The surface this antibody Fv covers, on a RatA family toxin of a type II toxin-antitoxin system from Wolbachia, is assembled from helices, strands and the loops between them. It offers a histidine beside a phenylalanine, several other nonpolar side chains, and a scattering of lysines.

Target sequence: MLHKYKEQGIFLCSPNEVFQVVIDVEKYPDFVPWCKAIYIKEKIDNQIVVDLLAAFHGIKGRYTSEVTFLSPSETNEGWIKAVSSNGIFKHLYNEWKFIPVDKNKTMVKFYIEFEFKSSSFSTLLNSVYKYTQSKIIAAFKDRVESLAK

Starting binder: VH: DVQLQESGPSLVKPSQTLSLTCSVTGDSVRYDEWSWIRKFPGNRLEYMGFVVGEDNAYYNPSLKSRISITRDTSKNQYYLDLNSVTTEDTATYYCANNMIKYWGQGTLVTVSA VL: DIVLTQSPATLSVTPGNSVSLSCRASQSIDDDLHWYQQKSHESPRLLIKYASRLLSGIPSRFSGSGSGTDFTLSINSVETEDFGMYFCQQAESTIWTFGGGTKLEIK

The predicted pose of the binder on its target:
Amino acid sequence: MLHKYKEQGIFLCSPNEVFQVVIDVEKYPDFVPWCKAIYIKEKIDNQIVVDLLAAFHGIKGRYTSEVTFLSPSETNEGWIKAVSSNGIFKHLYNEWKFIPVDKNKTMVKFYIEFEFKSSSFSTLLNSVYKYTQSKIIAAFKDRVESLAK
Amino acid sequence: DVQLQESGPSLVKPSQTLSLTCSVTGDSVRYDEWSWIRKFPGNRLEYMGFVVGEDNAYYNPSLKSRISITRDTSKNQYYLDLNSVTTEDTATYYCANNMIKYWGQGTLVTVSA
Amino acid sequence: DIVLTQSPATLSVTPGNSVSLSCRASQSIDDDLHWYQQKSHESPRLLIKYASRLLSGIPSRFSGSGSGTDFTLSINSVETEDFGMYFCQQAESTIWTFGGGTKLEIK
């Protein structure tokens, strides 16, 4: 079954500051609850290839994403896009947009759609995933605030 | 920051139901996982179970027939009900969240006639 | 059931010395093991997740190692604030289990 989710919020930081937090994927295990491990396999220009291991109460899933991005400026929107069609995912598309509002305010838009390869991949993971996605903006807001200290 | 606080009776008689409330601030019980854990006299910890999503609860097999964990998103609370208690259920009860990174302060419940 | 056996049950140490606490699993749990500290009259505090990943805000004198069945929590140069109970917890199954604990006390 195809799942879709979107959320947006105002971050009290510059566009580049939040962009750097989102693109710093190797830090995700520190603050993204289901992210056990993540590794950058390749890094070329505006593209990185990452391996992610997700874990939740003994349920584990792995996948590789191709991530492309455009850094924001004080006046121009930035974005990060991730795609995957391997591992636990039949299809994964994730997009972040970083829209300057003013010097220290950024509108961040998050979108994700995905489909798992197997319906038996777990009642547990399916039952929780819909709701854990609704915490994405909050998790990254907390991360941005913690780094500003 | 997320804060969790347990409330409920400190004394329960054998055969009754132990009912505890965890009040949460700084996060919504609608999202993530919400757990109950207890610490017996002698410092043994037991993971009792958790609730996640809309209607999904998972329980320690040793408690499965007696335990219920539920939530009320309008009050931002989640609950523990433990039926048919005995003196062996005397423990400090904790609510916890986020891979048990955030813990309440704990509440001692004594089961005694 | 996955059983975690912690040893020793009690470890006496003079502040400034280093210690190692052991946790052994009854079956392989890969690196799905977490370490907690609990001081008197406090709630447990997560120190290390996945055997070796130190949480933000935890002093660097704490470290963890191991995989499979044998795990170690190390404290370099123990400080007086480190005394208390230490628990390991496996995260390999849906319902988690804890070890019996090691009490770290002043010698």
């Amino acid at each position: 079954m195809l799942h879709k989710y979107k959320e947006q919020g105002i971050f009290l930081c510059s566009p580049n500051e939040v962009f750097q937090v989102v693109i710093d994927v190797e830090k995700y295990p520190d603050f993204v609850p289901w992210c056990k491990a993540i590794y950058i396999k390749e890094k070329i220009d505006n593209q990185i290839v990452v391996d992610l291991l997700a874990a939740f109460h003994g349920i584990k899933g792995r996948y590789t994403s191709e991530v492309t991005f455009l850094s924001p400026s004080e006046t121009n929107e930035g974005w990060i896009k991730a795609v995957s069609s391997n591992g636990i995912f039949k299809h994964l598309y994730n997009e972040w947009k970083f829209i300057p509002v003013d010097k220290n305010k950024t509108m961040v838009k998050f979108y994700i759609e995905f489909e798992f390869k197997s319906s038996s991949f777990s009642t547990l993971l399916n039952s929780v995933y819909k709701y854990t996605q609704s915490k994405i903006i909050a998790a990254f807001k907390d991360r941005v605030e913690s780094l500003a200290k | 920051d997320v804060q969790l606080q347990e409330s409920g009776p400190s004394l329960v008689k054998p055969s009754q139901t132990l009912s505890l409330t965890c009040s949460v601030t700084g996060d919504s019980v609608r999202y993530d996982e919400w757990s109950w854990i207890r610490k017996f006299p002698g410092n043994r910890l037991e993971y009792m179970g958790f609730v996640v999503g809309e209607d999904n609860a998972y329980y320690n097999p040793s408690l499965k027939s007696r335990i219920s964990i539920t939530r009320d998103t309008s009050k931002n609370q989640y609950y523990l009900d433990l039926n048919s208690v005995t003196t062996e259920d005397t423990a400090t009860y904790y609510c916890a969240n986020n891979m048990i990174k955030y813990w309440g302060q704990g509440t001692l419940v004594t089961v005694s006639a | 059931d996955i059983v975690l056996t912690q040893s020793p049950a009690t470890l006496s140490v003079t502040p400034g010395n280093s210690v190692s606490l052991s946790c052994r699993a009854s079956q392989s749990i890969d690196d799905d093991l977490h370490w907690y500290q609990q001081k008197s009259h406090e709630s447990p505090r997560l120190l290390i997740k996945y055997a070796s990943r130190l949480l933000s805000g935890i002093p660097s004198r704490f470290s963890g190692s191991g995989s499979g069945t044998d795990f170690t929590l190390s404290i370099n140069s123990v400080e007086t604030e480190d005394f208390g109970m230490y628990f390991c917890q496996q995260a390999e199954s849906t319902i988690w289990t804890f070890g019996g604990g090691t009490k770290l006390e002043i010698k």

Residues are numbered sequentially along each chain, not by an antibody scheme; binder residues carry VH or VL, and the rest belong to the target. All structures and binding effects here are computed, not measured, and may be mistaken.

In the starting model, VH E33, VH Y47, VH F50, VL T94 and VL W96 gather around the target's loop residue H57. Acidic VL residues pair with K36 and K60, while VH reaches across F56 to the helical stretch from L124 to K135. Each round modifies the parent, meaning the best design so far.

Round 1 makes VH Y31→Q and VL K49→W, and the predicted binding is greatly weakened relative to the parent. The CDR-H1 tyrosine originally rests against Y131, S134 and K135, and the framework lysine hydrogen-bonds to the backbone of P29. The variant cannot be placed reliably on the target, so its contacts are unknown. Lost aromatic packing or crowding by tryptophan could be responsible, and neither substitution is kept.

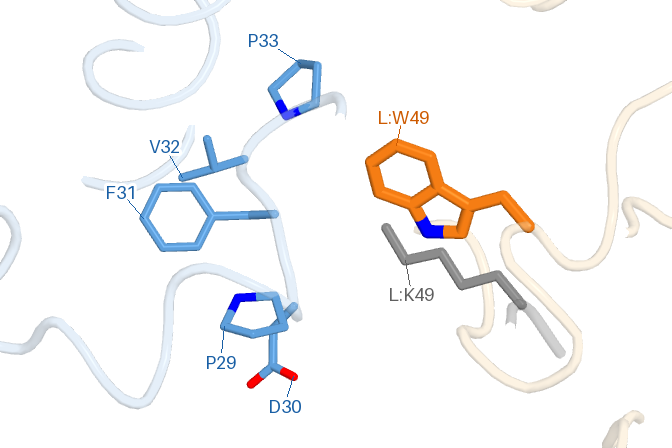
VL K49→W near P29, D30 and P33, with the old side chain gray, the new one orange and target residues blue. Dashes in these pictures mark polar contacts in a single prediction; the text goes by what most predictions agree on, which may be fewer bonds.

In round 2, where VH F50→S and VH Y58→T are made, predicted affinity falls sharply. In the parent, both CDR-H2 rings touch L124, and VH F50 also meets F56 and H57. No dependable binding arrangement emerges for the variant. Small hydroxyl-bearing side chains probably cover this largely nonpolar patch poorly, and the parent stays.

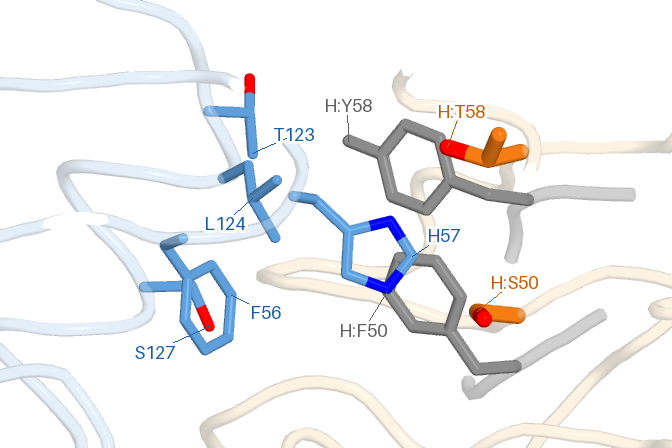
VH F50→S and VH Y58→T beside target F56, H57 and L124.

Round 3 introduces VH N56→L and VL Y50→T, and the variant's modelled engagement with the target fades. In CDR-H2, leucine settles against T123 and L124, whereas asparagine only grazes S127. In CDR-L2, threonine gives up most of the tyrosine's contact with K36. An aromatic ring can lie along a lysine's hydrocarbon stem, and that loss may outweigh both the leucine packing and a new salt bridge from VL D30 to K60. The pair is dropped.

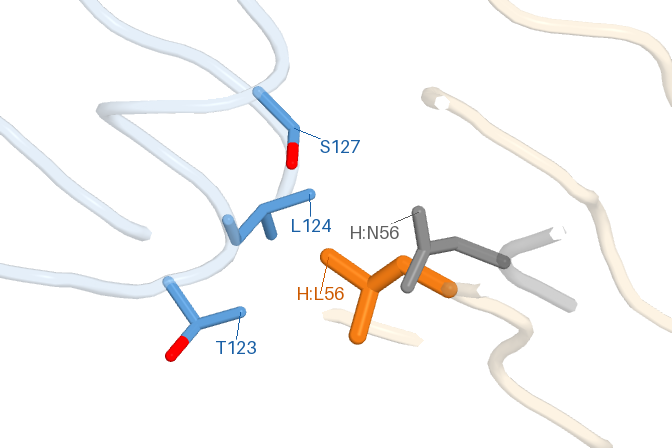
VH N56→L with target T123, L124 and S127.

Round 4 sets VH D27→E and VH F50→Y against the parent, and the predicted advantage goes to the parent by a wide margin. The longer CDR-H1 acid leaves its salt bridge with K135 to touch and hydrogen-bond with Y131. The tyrosine retains H57 but loses F56 and L124. Both substitutions look conservative, yet an extra methylene can redirect a charge, and an extra hydroxyl may sit poorly among nonpolar neighbors.

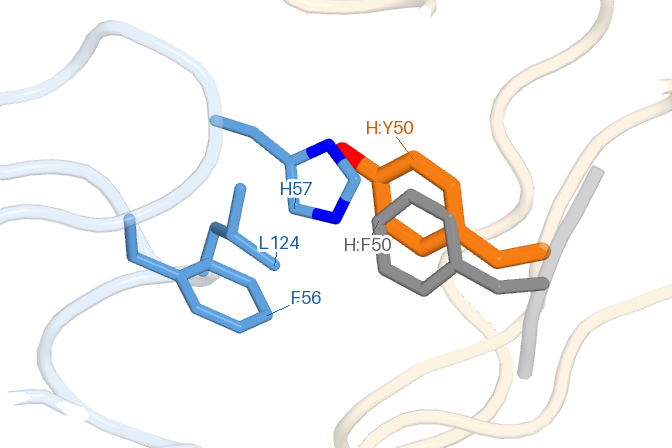
VH F50→Y with target F56, H57 and L124.

For round 5, VH E33→Q with VH Y58→V, the computed verdict is weaker binding. The CDR-H1 glutamine keeps the contact with F56 and the hydrogen bond to H57, but no longer lies against the histidine. Valine still reaches L124, and VL A91 gains a main-chain hydrogen bond with G58. The cost may come from a looser fit at H57, the missing charge or valine's smaller surface. The parent is retained.

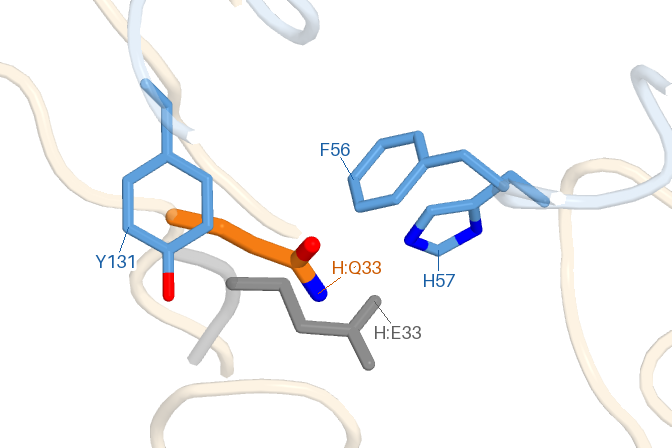
VH E33→Q near target F56, H57 and Y131.

When round 6 combines VH Y31→Q with VH F50→Q, expected affinity drops steeply. Flexible amides replace the ring lying on Y131, S134 and K135 and the ring lying on F56, H57 and L124. The resulting complex is too uncertain to interpret, and the variant is discarded. Repeated losses involving VH F50 suggest that phenylalanine suits this spot, although each comes with another substitution.

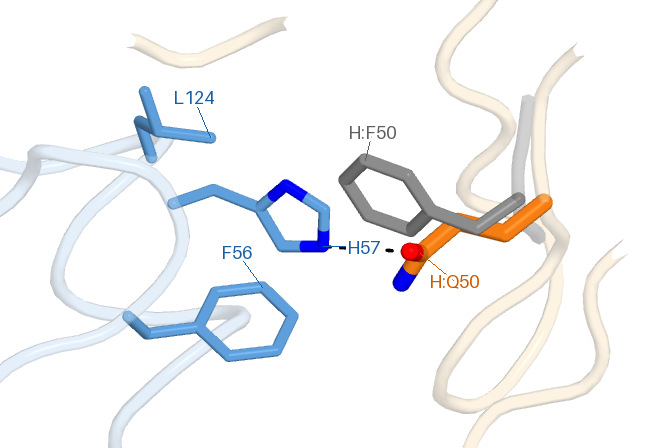
VH F50→Q beside target F56, H57 and L124.

Round 7 brings VL D31→W and VL D32→W, and engagement is predicted to fade drastically. Both CDR-L1 aspartates form salt bridges with K36 in the parent, and VL D32 also pairs with K60. Tryptophans remove the complementary charge and add considerable bulk, either of which could explain why no trustworthy placement is found. The aspartates stay.

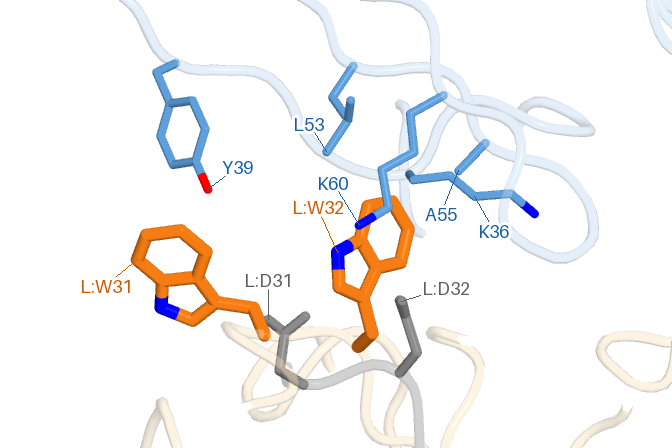
VL D31→W and VL D32→W with target K36, Y39, L53, A55 and K60.

Round 8 compares VH S28→T plus VL Y50→T with the parent, and the prediction favors the parent. The CDR-H1 serine's faint contact with K135 disappears, and VL T50 only brushes K36. Elsewhere, VH F50 loses F56, while VL D30 gains a salt bridge with K60. The shortened VL side chain, shared with round 3, is a plausible cause but is not tested alone.

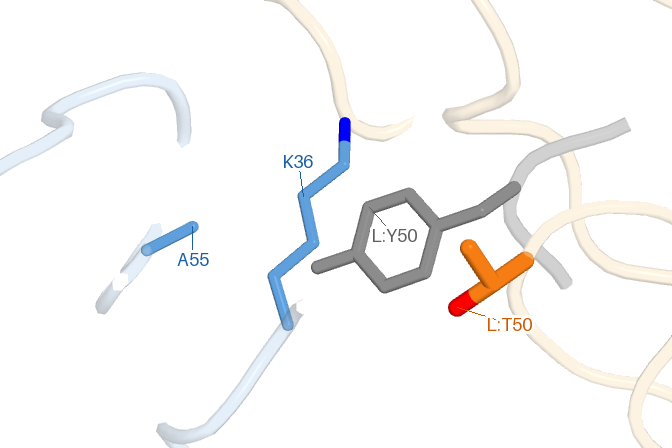
VL Y50→T next to target K36 and A55.

Round 9 makes VH F50→W and VL R53→Y, and the computed call is much weaker binding. The parent's CDR-L2 arginine leans on P29 and forms a salt bridge with D30, a pairing that tyrosine cannot reproduce. Tryptophan may also be too large for the space among F56, H57 and L124. With no reliable model of the bound variant, both explanations are tentative. Neither substitution is carried forward.

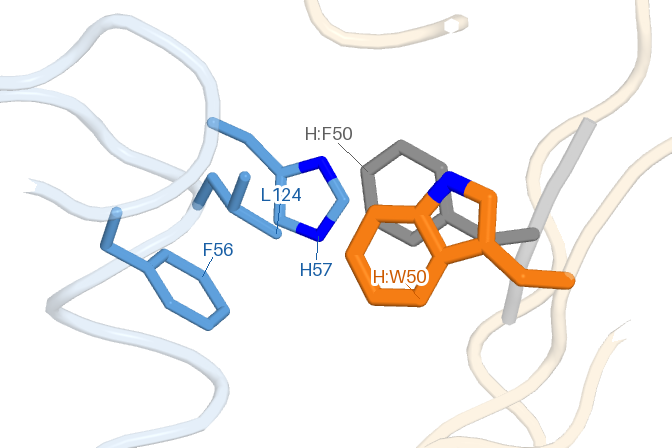
VH F50→W among target F56, H57 and L124.

With VH S28→N and VL Y50→V in round 10, predicted affinity slips. Asparagine finds no lasting partner, and valine scarcely reaches K36, though VH D32 gains a hydrogen bond to Y131. Polar threonine and nonpolar valine both give up the packing on K36, which suggests that the tyrosine's reach and flat face are what count. The starting design remains the parent.

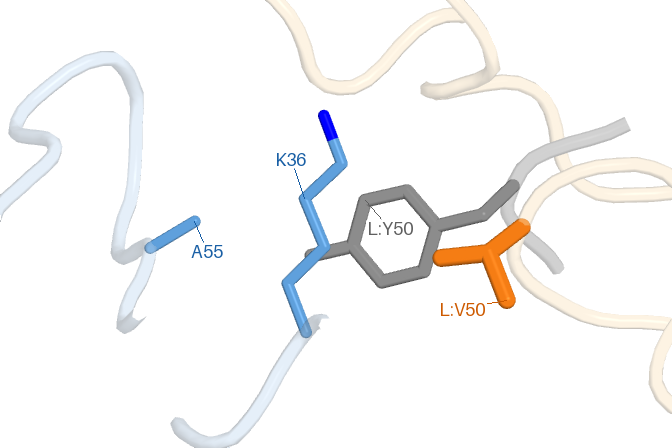
VL Y50→V next to target K36 and A55.

Round 11 introduces VL T94→Q and VL W96→Y, and modelled engagement intensifies. Both positions lie in CDR-L3, facing H57. Tyrosine preserves the tryptophan's packing and hydrogen bond with the histidine. Glutamine keeps the hydrogen bond made by the threonine's backbone and adds a link between the two main chains. Since the new bond involves backbone atoms, the pair may help by seating the loop better. This variant becomes the parent.

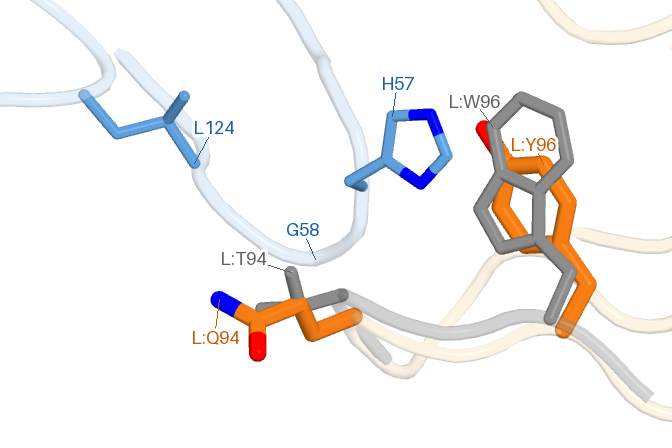
VL T94→Q and VL W96→Y with target H57, G58 and L124.

Round 12 weighs VL D31→A and VL Y50→R against this new parent, which holds a large predicted advantage. Alanine forfeits the salt bridge to K36. Arginine still lies against K36 and hydrogen-bonds to the backbone of C35 and K36. Around them, VL D32 packs against K36 but loses K60, while new salt bridges join VL D30 to K36 and VH E54 to K130. Despite these gains, removing an acid and adding a base beside target lysines probably worsens the charge match.

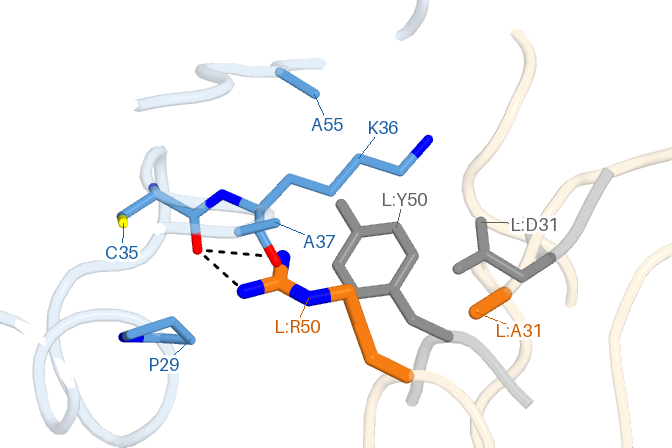
VL D31→A and VL Y50→R near target P29, C35, K36 and A55.

For VH V52→Y and VH Y58→F in round 13, binding is computed to be weakened. In CDR-H2, the new tyrosine extends valine's contact with F56 to L124, S127 and V128, but the phenylalanine loses hold of L124. Across the interface, VL R53 exchanges its D30 salt bridge for a hydrogen bond to the K36 backbone. Added bulk in one place may disturb the fit elsewhere, and the pair is set aside.

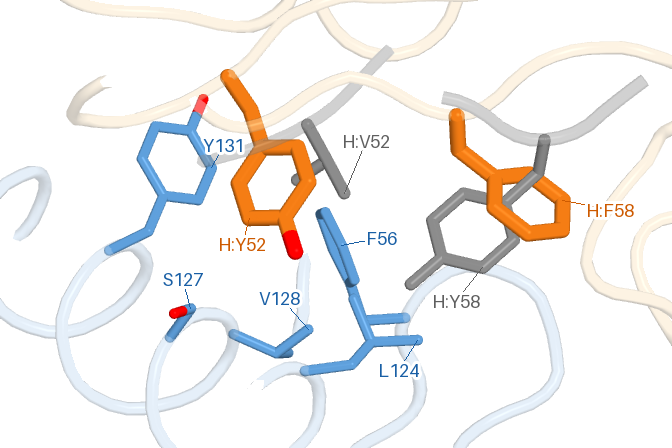
VH V52→Y and VH Y58→F with target F56, L124, S127, V128 and Y131.

Where round 14 makes VH Y31→Q and VH N98→S, predicted affinity is roughly preserved. The tyrosine, which touches K135 in this parent, gives way to a glutamine that contacts and hydrogen-bonds to S134. In CDR-H3, serine loses the asparagine's contact with P33. The parent is kept, but the tolerance of VH Q31 hints that its partner substitutions drove the losses in rounds 1 and 6, albeit in a different parent.

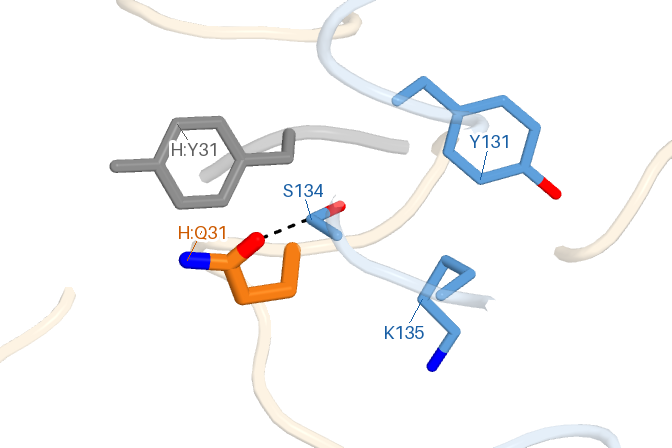
VH Y31→Q beside target Y131, S134 and K135.

Round 15 brings VH W34→L and VH M99→Q, and the variant's engagement is predicted to strengthen. The CDR-H3 methionine lies against P33 and F56; glutamine keeps the F56 contact and hydrogen-bonds to the P33 backbone. An amide of similar length suits this site because it can donate to the proline's carbonyl. Neither side chain at VH 34, in CDR-H1, contacts the target consistently, so any effect there is probably indirect. VH E54 also gains packing and a salt bridge with K130, while VH Y47 leaves H57. Both substitutions pass into the parent, their separate contributions unresolved.

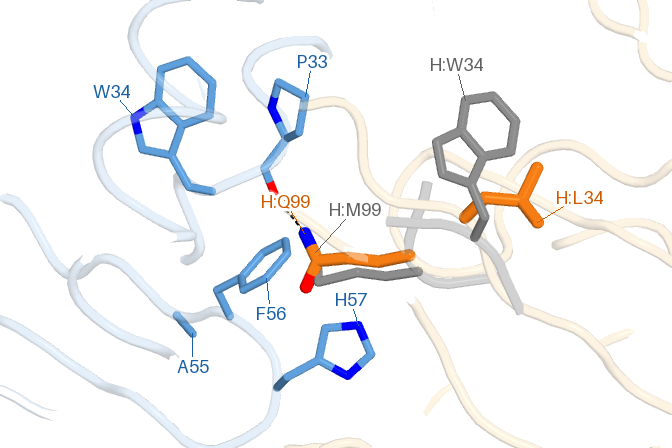
VH W34→L and VH M99→Q with target P33, W34, A55, F56 and H57.

Round 16 sets VL Q94→S and VL Y96→F against the parent, and the prediction strongly favors the parent. Serine touches H57 and hydrogen-bonds to it through the backbone. Phenylalanine still rests on H57 but, lacking a hydroxyl, loses the hydrogen bond. VH Q99 gains contact with H57 and VL R53 with the K36 backbone, whereas VH D27 loses K135 and VH Y31 leaves K130 and S134. The missing hydrogen bond is a reasonable suspect, since both tryptophan and tyrosine supply it, but serine's role is not separated.

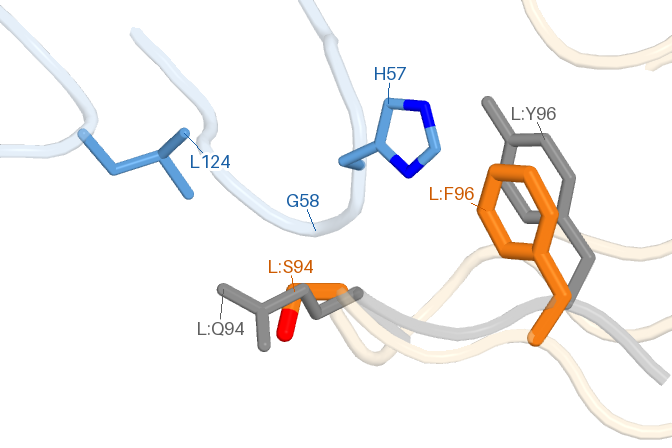
VL Q94→S and VL Y96→F with target H57, G58 and L124.

The best design overall comes from round 15 and carries VH W34→L, VH M99→Q, VL T94→Q and VL W96→Y. It is predicted to bind far better than the starting design, and its interface is modelled with confidence.

Final binder: VH: DVQLQESGPSLVKPSQTLSLTCSVTGDSVRYDELSWIRKFPGNRLEYMGFVVGEDNAYYNPSLKSRISITRDTSKNQYYLDLNSVTTEDTATYYCANNQIKYWGQGTLVTVSA VL: DIVLTQSPATLSVTPGNSVSLSCRASQSIDDDLHWYQQKSHESPRLLIKYASRLLSGIPSRFSGSGSGTDFTLSINSVETEDFGMYFCQQAESQIYTFGGGTKLEIK

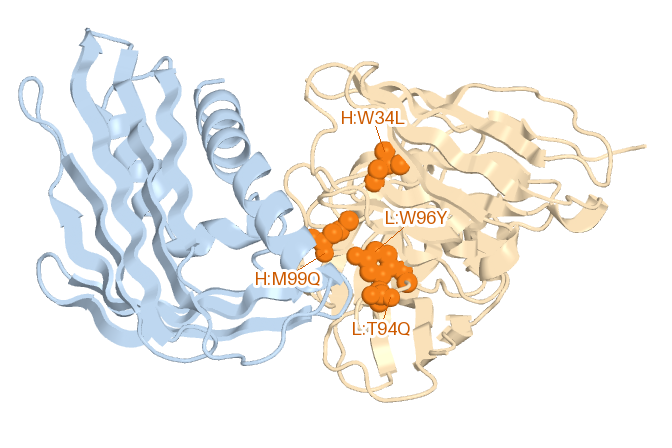
The whole final complex, with the target pale blue, the binder pale orange and side chains that differ from the start as orange spheres.

The predictions favor a binder that surrounds H57 with both rings and hydrogen-bonding groups: phenylalanine at VH 50, glutamate at VH 33, tyrosine at VL 96 and the backbone of VL Q94. Nearby, they favor glutamine at VH 99, spanning F56 and the P33 backbone, in company with VH L34. Compact VH V52 against F56 and Y131, and VH Y58 against L124, complete the packing.

At the edges, the predictions favor complementary charge: VL D31, VL D32 and VL E92 for K36 and K60, VH D27 and VH D32 for K135, VH E54 for K130, and VL R53 for D30. They also prefer the ring of VL Y50 along K36, while VH 31 appears more permissive.

Because every substitution comes in a pair, these preferences are inferences. On that basis, avoid resizing VH F50 or making it polar, shortening VL Y50, placing bulk or positive charge where acids meet the lysines, and removing the hydrogen bond between VL 96 and H57.